# Fitting a nanobody to a barstar domain

The starting design is a nanobody that lies across helices and loops of its target, a barstar (barnase inhibitor) domain-containing protein from Streptomycetaceae. All structures and outcomes here are model predictions, untested by experiment.

Target sequence: MTHSERDGELTVDLRGAAVGTLEDFWDAVAAPCALPGWFGRNLDAWADALNGGGVSAVVDGHTLVVHADRRGLFAGDRPEARALAAVFEEGRHRLVVHPEGG

Starting nanobody: QVQLQESGGGLVQPGGSLRLSCAASGFTISDAHMSWVRQAPGEGREWVSSINAGGGRTFYAKSVKGRFTIARDNVKNTLYLLMDSLKSDDTAVYYCAKRGTDGGQLSISWGQGTQVTVSS

The predicted pose of the binder on its target:
């Protein structure tokens, strides 16, 4: 997993990382997004952070772009992955799920 | 000057209810993203609930969703936490927080806290 900052964007690249659950997702974004220790680790908390503000100065100061593979959490049509995507769609932040080769 | 004063805590039996209040001054509460955060003895702070500025979208921690309701009264400039079906695990000091940024840095104003004790 990698991340970078450029021109007001924070890119977090989860391709190749073992992200099988929402818990894995919170673990993966915690450091790049500078999430505080009191972050609630659920979809409501994520929506609060991305769309409410005042949770992370890093998230507030950037457009977050998360890249993921269509595997693990993002394989198939899992309800939790759809719900996660919906949080990104509510505002300016983006989740990009890349297709496997083919 | 931003000030937040919590009240309404107390001792309650399991299954009971409480309403916490947070009286705000120095800002208009509907212009701010507001949160309740709690801290149990010997533990770190744990986010409980938030309400957004403006339209008032609400958010809840998994442990309280369905049992707690965050609300605000813009006329009284007061934030509320309505707590139902209280459990011993809800025992904590509950803090009201105003969230925002000041000069590009995260700026959180905290109240002094109100104690909630759930005990048989």
């Amino acid at each position: 997993m990698t991340h970078s900052e450029r021109d007001g964007e924070l890119t977090v690249d989860l391709r190749g990382a073992a992200v099988g659950t929402l818990e894995d997702f919170w673990d993966a974004v915690a450091a790049p997004c500078a999430l505080p220790g009191w972050f609630g680790r659920n979809l409501d908390a994520w929506a609060d952070a991305l769309n409410g503000g005042g949770v992370s100065a890093v998230v507030d100061g950037h457009t977050l772009v998360v890249h993921a593979d269509r595997r693990g959490l993002f394989a198939g049509d899992r309800p939790e992955a759809r719900a996660l995507a919906a949080v990104f769609e509510e505002g300016r932040h983006r989740l990009v799920v890349h297709p496997e080769g083919g | 000057q931003v000030q937040l004063q919590e009240s309404g805590g107390g001792l309650v039996q399991p299954g009971g209810s409480l309403r916490l209040s947070c009286a705000a001054s120095g800002f208009t509460i509907s212009d701010a993203h507001m949160s309740w955060v709690r801290q149990a003895p010997g533990e770190g702070r744990e986010w409980v609930s938030s309400i957004n500025a403006g339209g008032g979208r609400t958010f809840y921690a998994k442990s309280v969703k369905g049992r707690f309701t965050i609300a605000r009264d813009n006329v009284k400039n007061t934030l509320y936490l309505l707590m139902d079906s209280l459990k011993s695990d809800d025992t904590a000091v509950y803090y009201c927080a105003k969230r925002g940024t000041d000069g590009g840095q995260l700026s959180i104003s905290w109240g002094q806290g109100t104690q909630v004790t759930v005990s048989s």

Residues are numbered sequentially along each chain, without an antibody numbering scheme. The binder's H33, S50 and R99 make polar contacts with target D48, and its F59 rests against the same helix. In the framework, W47 lies along target W38, G40, D44 and A45, while K65 pairs with D44. In CDR2, R57 forms a salt bridge with target E90, and CDR3 covers the target loop around G54 and V55.

Each candidate makes one substitution in the running best, initially this design, and is compared with it.

## The side chains around target D48

F59N replaces a CDR2 phenylalanine whose ring rests on target D44, A47 and D48. The candidate scores far below the start, and the model cannot place it on the target with confidence. A small polar amide probably cannot cover the helix as the ring does.

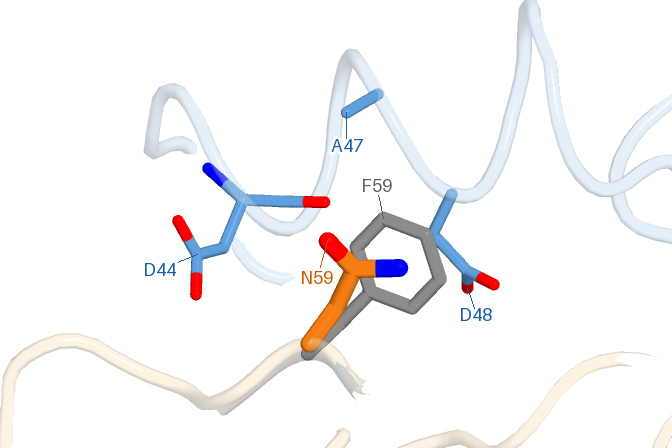
F59N beside target D44, A47 and D48, with the old side chain in gray, the new one in orange and target residues in blue. Dashes in these pictures mark polar contacts in a single prediction; some don't hold up in repeat predictions, and the text doesn't count them.

In CDR3, R99E reverses the charge of an arginine that forms a salt bridge with target D48, hydrogen-bonds to the G53 backbone and leans on G54. This is expected to hurt badly. No reliable pose emerges, plausibly because glutamate loses the salt bridge and brings a negative charge toward D48.

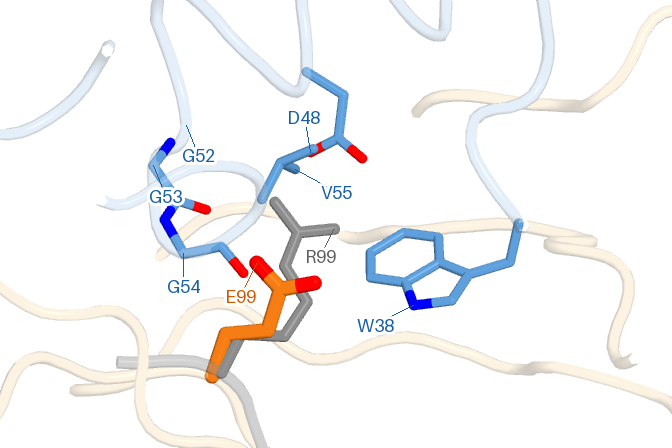
R99E overlaid on the earlier pose, near target D48, G53 and G54.

H33Y enlarges a CDR1 histidine that hydrogen-bonds to target D48 and the backbone of G52, a residue it also rests against. The candidate comes out behind in the prediction. Tyrosine lies against target N51 and G52 without those hydrogen bonds, and binder R99 loses its packing on target G54. The added bulk seems a poor trade for the polar contacts.

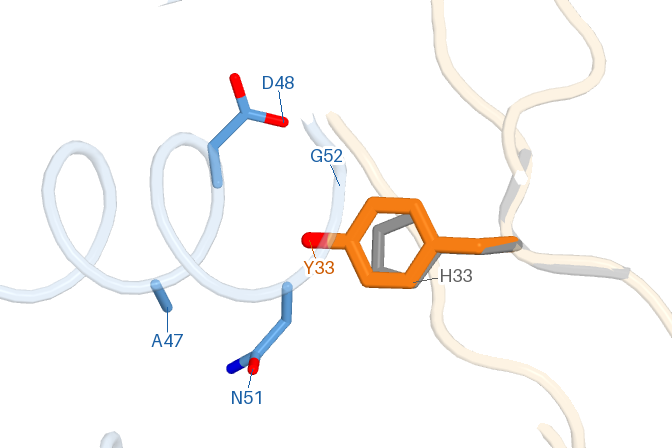
H33Y near target D48, N51 and G52, with the old binder overlaid on the new pose.

N52F puts an aromatic ring in CDR2, where the asparagine only grazes target D48, N51 and G52. By the model, this candidate is more likely to bind, and it becomes the running best. Phenylalanine packs against those same residues, while binder R99 gains a hydrogen bond to the target's D48 backbone. Glycine has no side chain, so the exposed backbone at target G52 probably suits a flat ring.

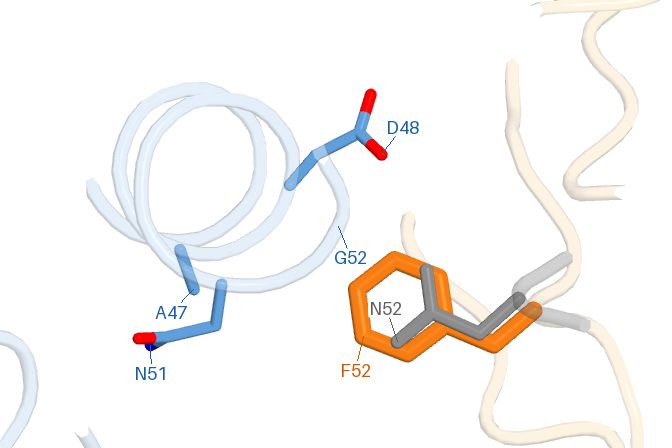
N52F with target A47, D48, N51 and G52.

## The target's G53 to A57 stretch and the adjoining helix

In the running best, binder L106 lies against target G54, V55 and A57. L106P swaps this CDR3 leucine for proline, and the candidate scores lower. Proline keeps those contacts and adds target S56, but binder R99 no longer packs against G54. Its rigid backbone may bend CDR3 in a way that costs more than the extra contact returns.

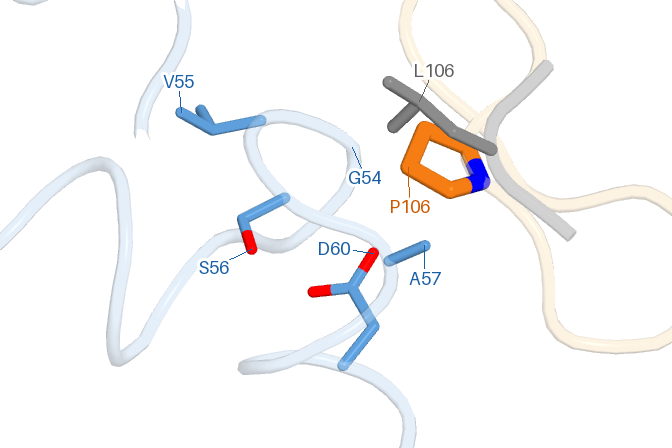
L106P alongside target G54, V55, S56 and A57.

R99S shortens the arginine that now pairs with target D48, hydrogen-bonds to the D48 and G53 backbones and touches G54. The prediction puts it far behind, with no dependable placement on the target. Serine brings no negative charge, so losing arginine's reach and positive charge appears damaging even without repulsion.

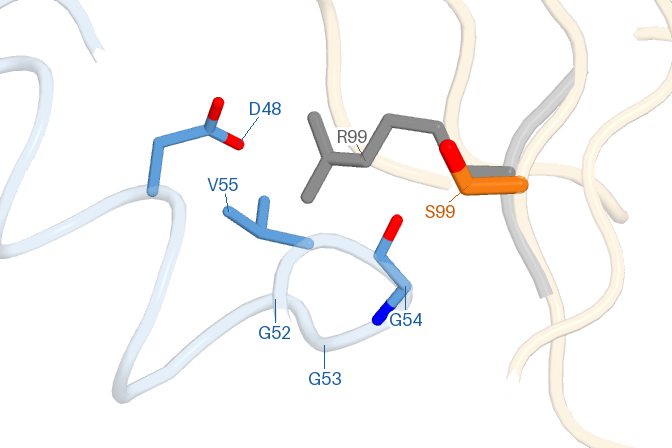
R99S overlaid on the earlier pose, near target D48, G53 and G54.

L106R places a long, charged side chain where leucine meets target G54, V55 and A57. The model finds this candidate much less likely to bind and settles on no clear pose. Although the target carries many acidic residues, this patch is largely nonpolar and probably offers little compensation for burying a charge.

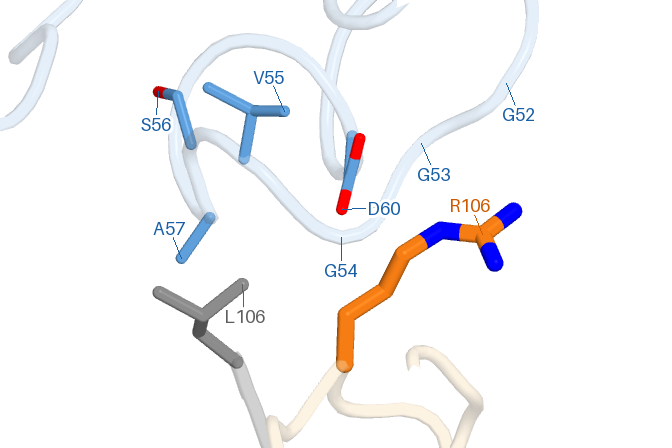
L106R with target G54, V55, A57 and D60.

F52R exchanges the CDR2 ring lying on target D48, N51 and G52 for arginine. It scores far below the running best. Arginine packs only against N51, and binder R99 loses its hydrogen bond to the target's D48 backbone. No new salt bridge forms, suggesting that this position benefits more from covering the surface than from carrying a charge.

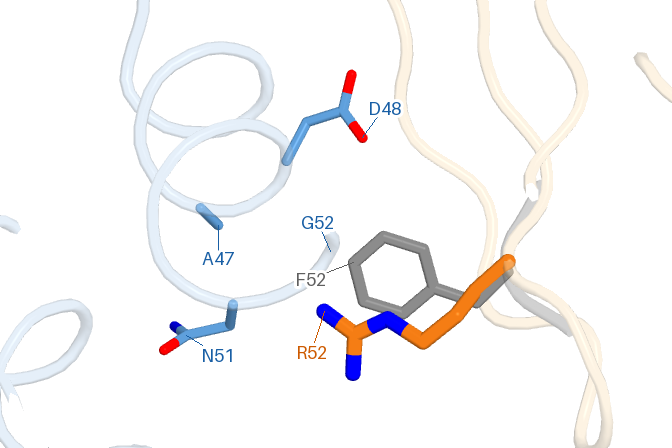
F52R beside target D48, N51 and G52.

F59N, now made with F52 in place, removes the ring from target D44, A47 and D48. The substitution is expected to hurt. Asparagine retains only the D44 contact, and binder R99 loses its backbone hydrogen bonds, although binder H33 gains bonds to target D48 and G53. The penalty is milder than in the starting design, perhaps because F52 helps hold the complex together.

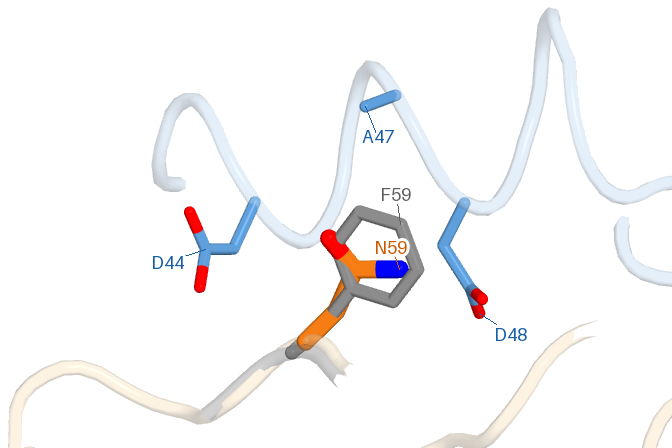
F59N next to target D44, A47 and D48.

## CDR3 and the target's D44 to D48 face

S107D adds a negative charge at a CDR3 position that has no lasting contact with the target. The candidate comes out ahead in the prediction, so S107D joins N52F in the running best. Aspartate makes no consistent contact either, but its neighbor L106 now also reaches target S56. An effect on loop shape is possible, though the contacts alone do not establish a cause.

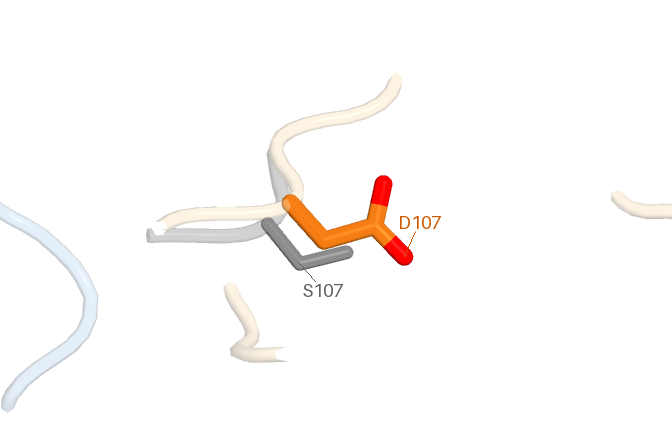
S107D, with no target residue near enough to draw.

F59Y adds a hydroxyl to the ring that sits on target D44, A47 and D48. This candidate is far less likely to bind, by the model. Tyrosine stays on D44 and A47 but loses D48, and binder R99 gives up its bond to that residue's backbone, while binder W47 gains contact with it. The site may have no room for the hydroxyl unless the ring shifts.

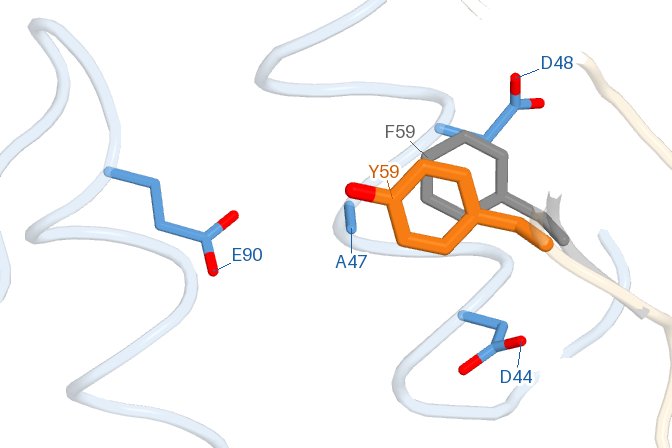
F59Y with target D44, A47, D48 and E90.

I108V trims a carbon from a CDR3 isoleucine that, in the running best, only brushes target W38 and G54. The candidate scores below that design. Valine brushes G54 alone, and binder R99 loses its bond to the target's D48 backbone, although binder T101 gains one to target D60. Isoleucine may help support the loop, but such light contacts leave the reason uncertain.

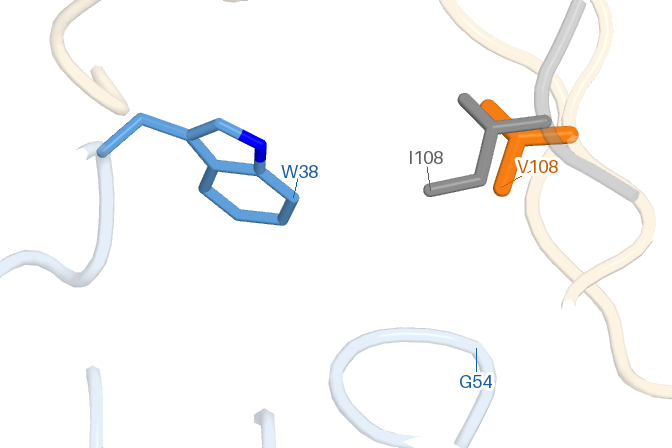
I108V near target W38 and G54.

L106T puts a shorter, polar side chain in place of the leucine spanning target G54, V55, S56 and A57. It falls far behind in the prediction. Threonine hydrogen-bonds to the A57 backbone but packs only against G54. That bond apparently cannot replace leucine's broad nonpolar coverage.

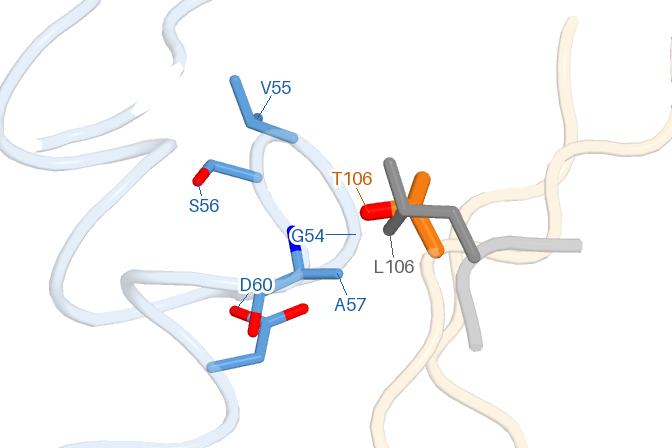
L106T alongside target G54, V55, S56 and A57.

R99H substitutes histidine for the arginine that engages target D48, G53 and G54. The model expects this to hurt greatly and yields no trustworthy pose. Histidine can donate hydrogen bonds, but it is shorter and mostly uncharged at neutral pH. Like serine and glutamate, it probably cannot link the acidic side chain to the neighboring loop.

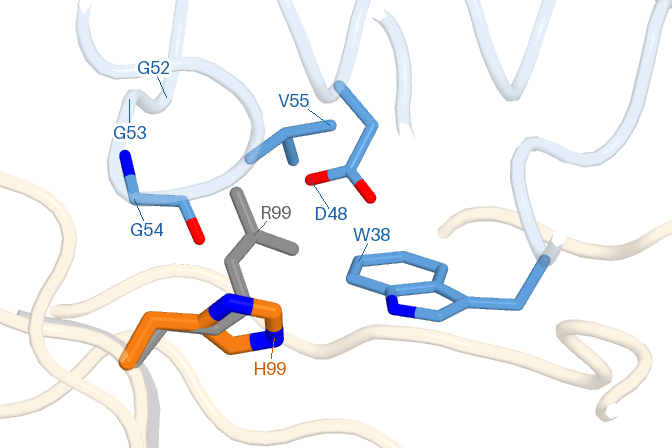
R99H overlaid on the earlier pose, near target D48, G53 and G54.

G100S gives a side chain to a CDR3 glycine that lies at the edge of contact with target G54. The candidate scores above the running best and takes its place. Serine itself still only skims G54, but the adjacent binder T101 now rests on target A57 and hydrogen-bonds to target D60. Replacing a flexible glycine may steady the loop in a shape that presents T101 to the target.

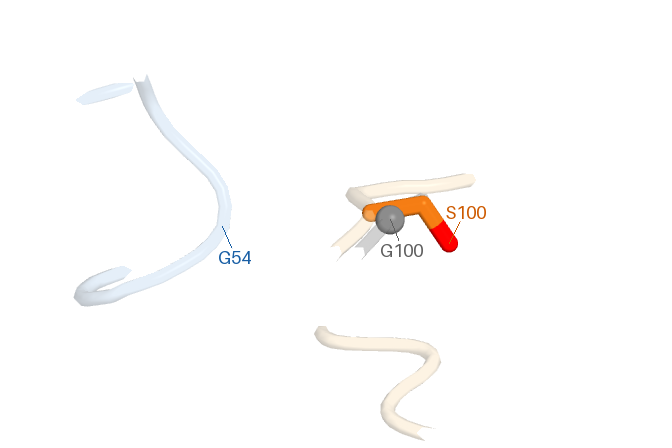
G100S beside target G54.

With N52F, S107D and G100S all present, F59N takes away the phenylalanine covering target D44, A47 and D48. The candidate comes out far behind in the prediction. Asparagine touches only D44, while binder H33 picks up contacts with target D48 and the G53 backbone. Neither these nor the CDR3 substitutions appear to make up for the missing ring.

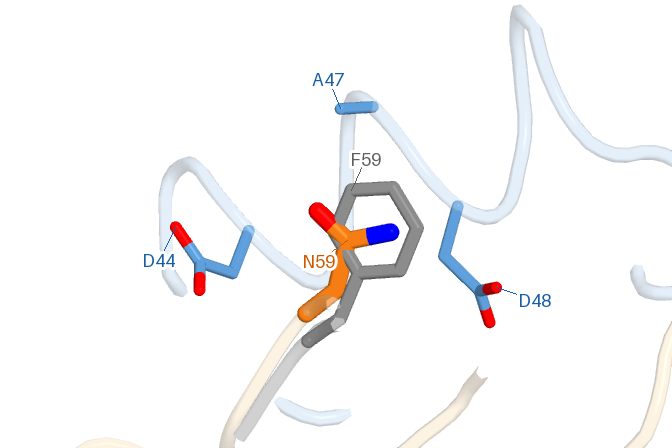
F59N with target D44, A47 and D48.

L106N replaces the leucine on target G54, V55, S56 and A57 with a polar residue of similar size. By the model, binding becomes much less likely. Asparagine holds no stable contact with the target, and binder T101 loses its hold on target A57 and D60. Leucine's nonpolar character, beyond its size, probably keeps this part of CDR3 seated.

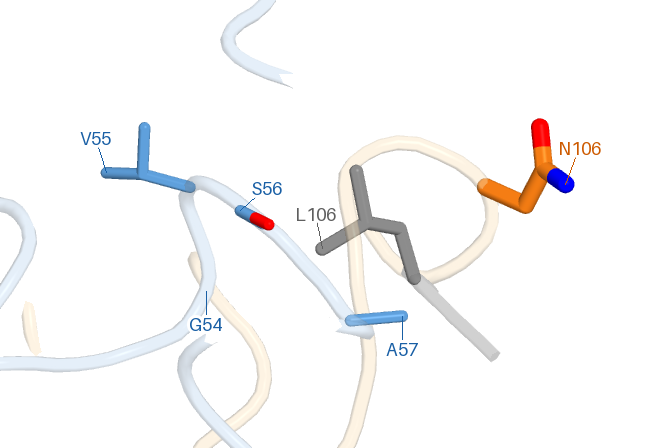
L106N near target G54, V55, S56 and A57.

## The whole interface

The best design overall is N52F+G100S+S107D, which scores far above the start and has a confidently predicted interface.

Final sequence: QVQLQESGGGLVQPGGSLRLSCAASGFTISDAHMSWVRQAPGEGREWVSSIFAGGGRTFYAKSVKGRFTIARDNVKNTLYLLMDSLKSDDTAVYYCAKRSTDGGQLDISWGQGTQVTVSS

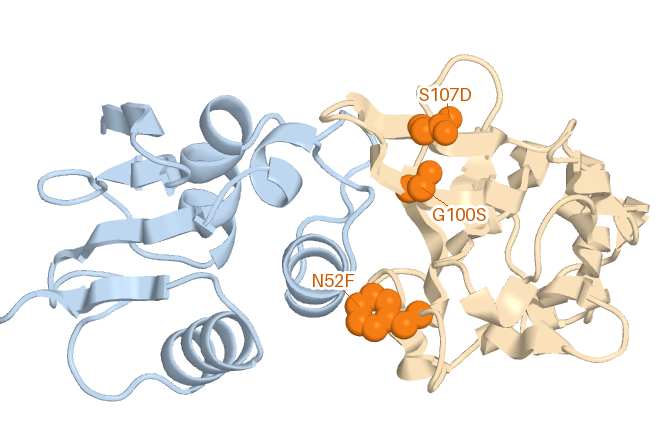
The final complex, with the target in pale blue, the binder in pale orange and the side chains of N52F+G100S+S107D as orange spheres.

The predictions favor a binder that surrounds target D48 with both charge and flat, nonpolar surface. Arginine at binder position 99 supplies the salt bridge and reaches the adjoining loop, while phenylalanines at 52 and 59 cover the helix. Histidine is preferred to tyrosine at binder position 33. The binder's W47, S50, R57, Y60 and K65 also make contacts, though none was varied.

Along the target's G54 to A57 stretch, the model prefers leucine at binder position 106 to proline, arginine, threonine or asparagine. It also favors serine at 100, aspartate at 107 and isoleucine at 108, which have little or no direct contact and may work by shaping CDR3.

The substitutions to avoid, by these predictions, are those that shorten the binder's R99 or remove its positive charge, and those that put polar or charged groups at its packing positions 52, 59 and 106. At 59, even an added hydroxyl is expected to be costly.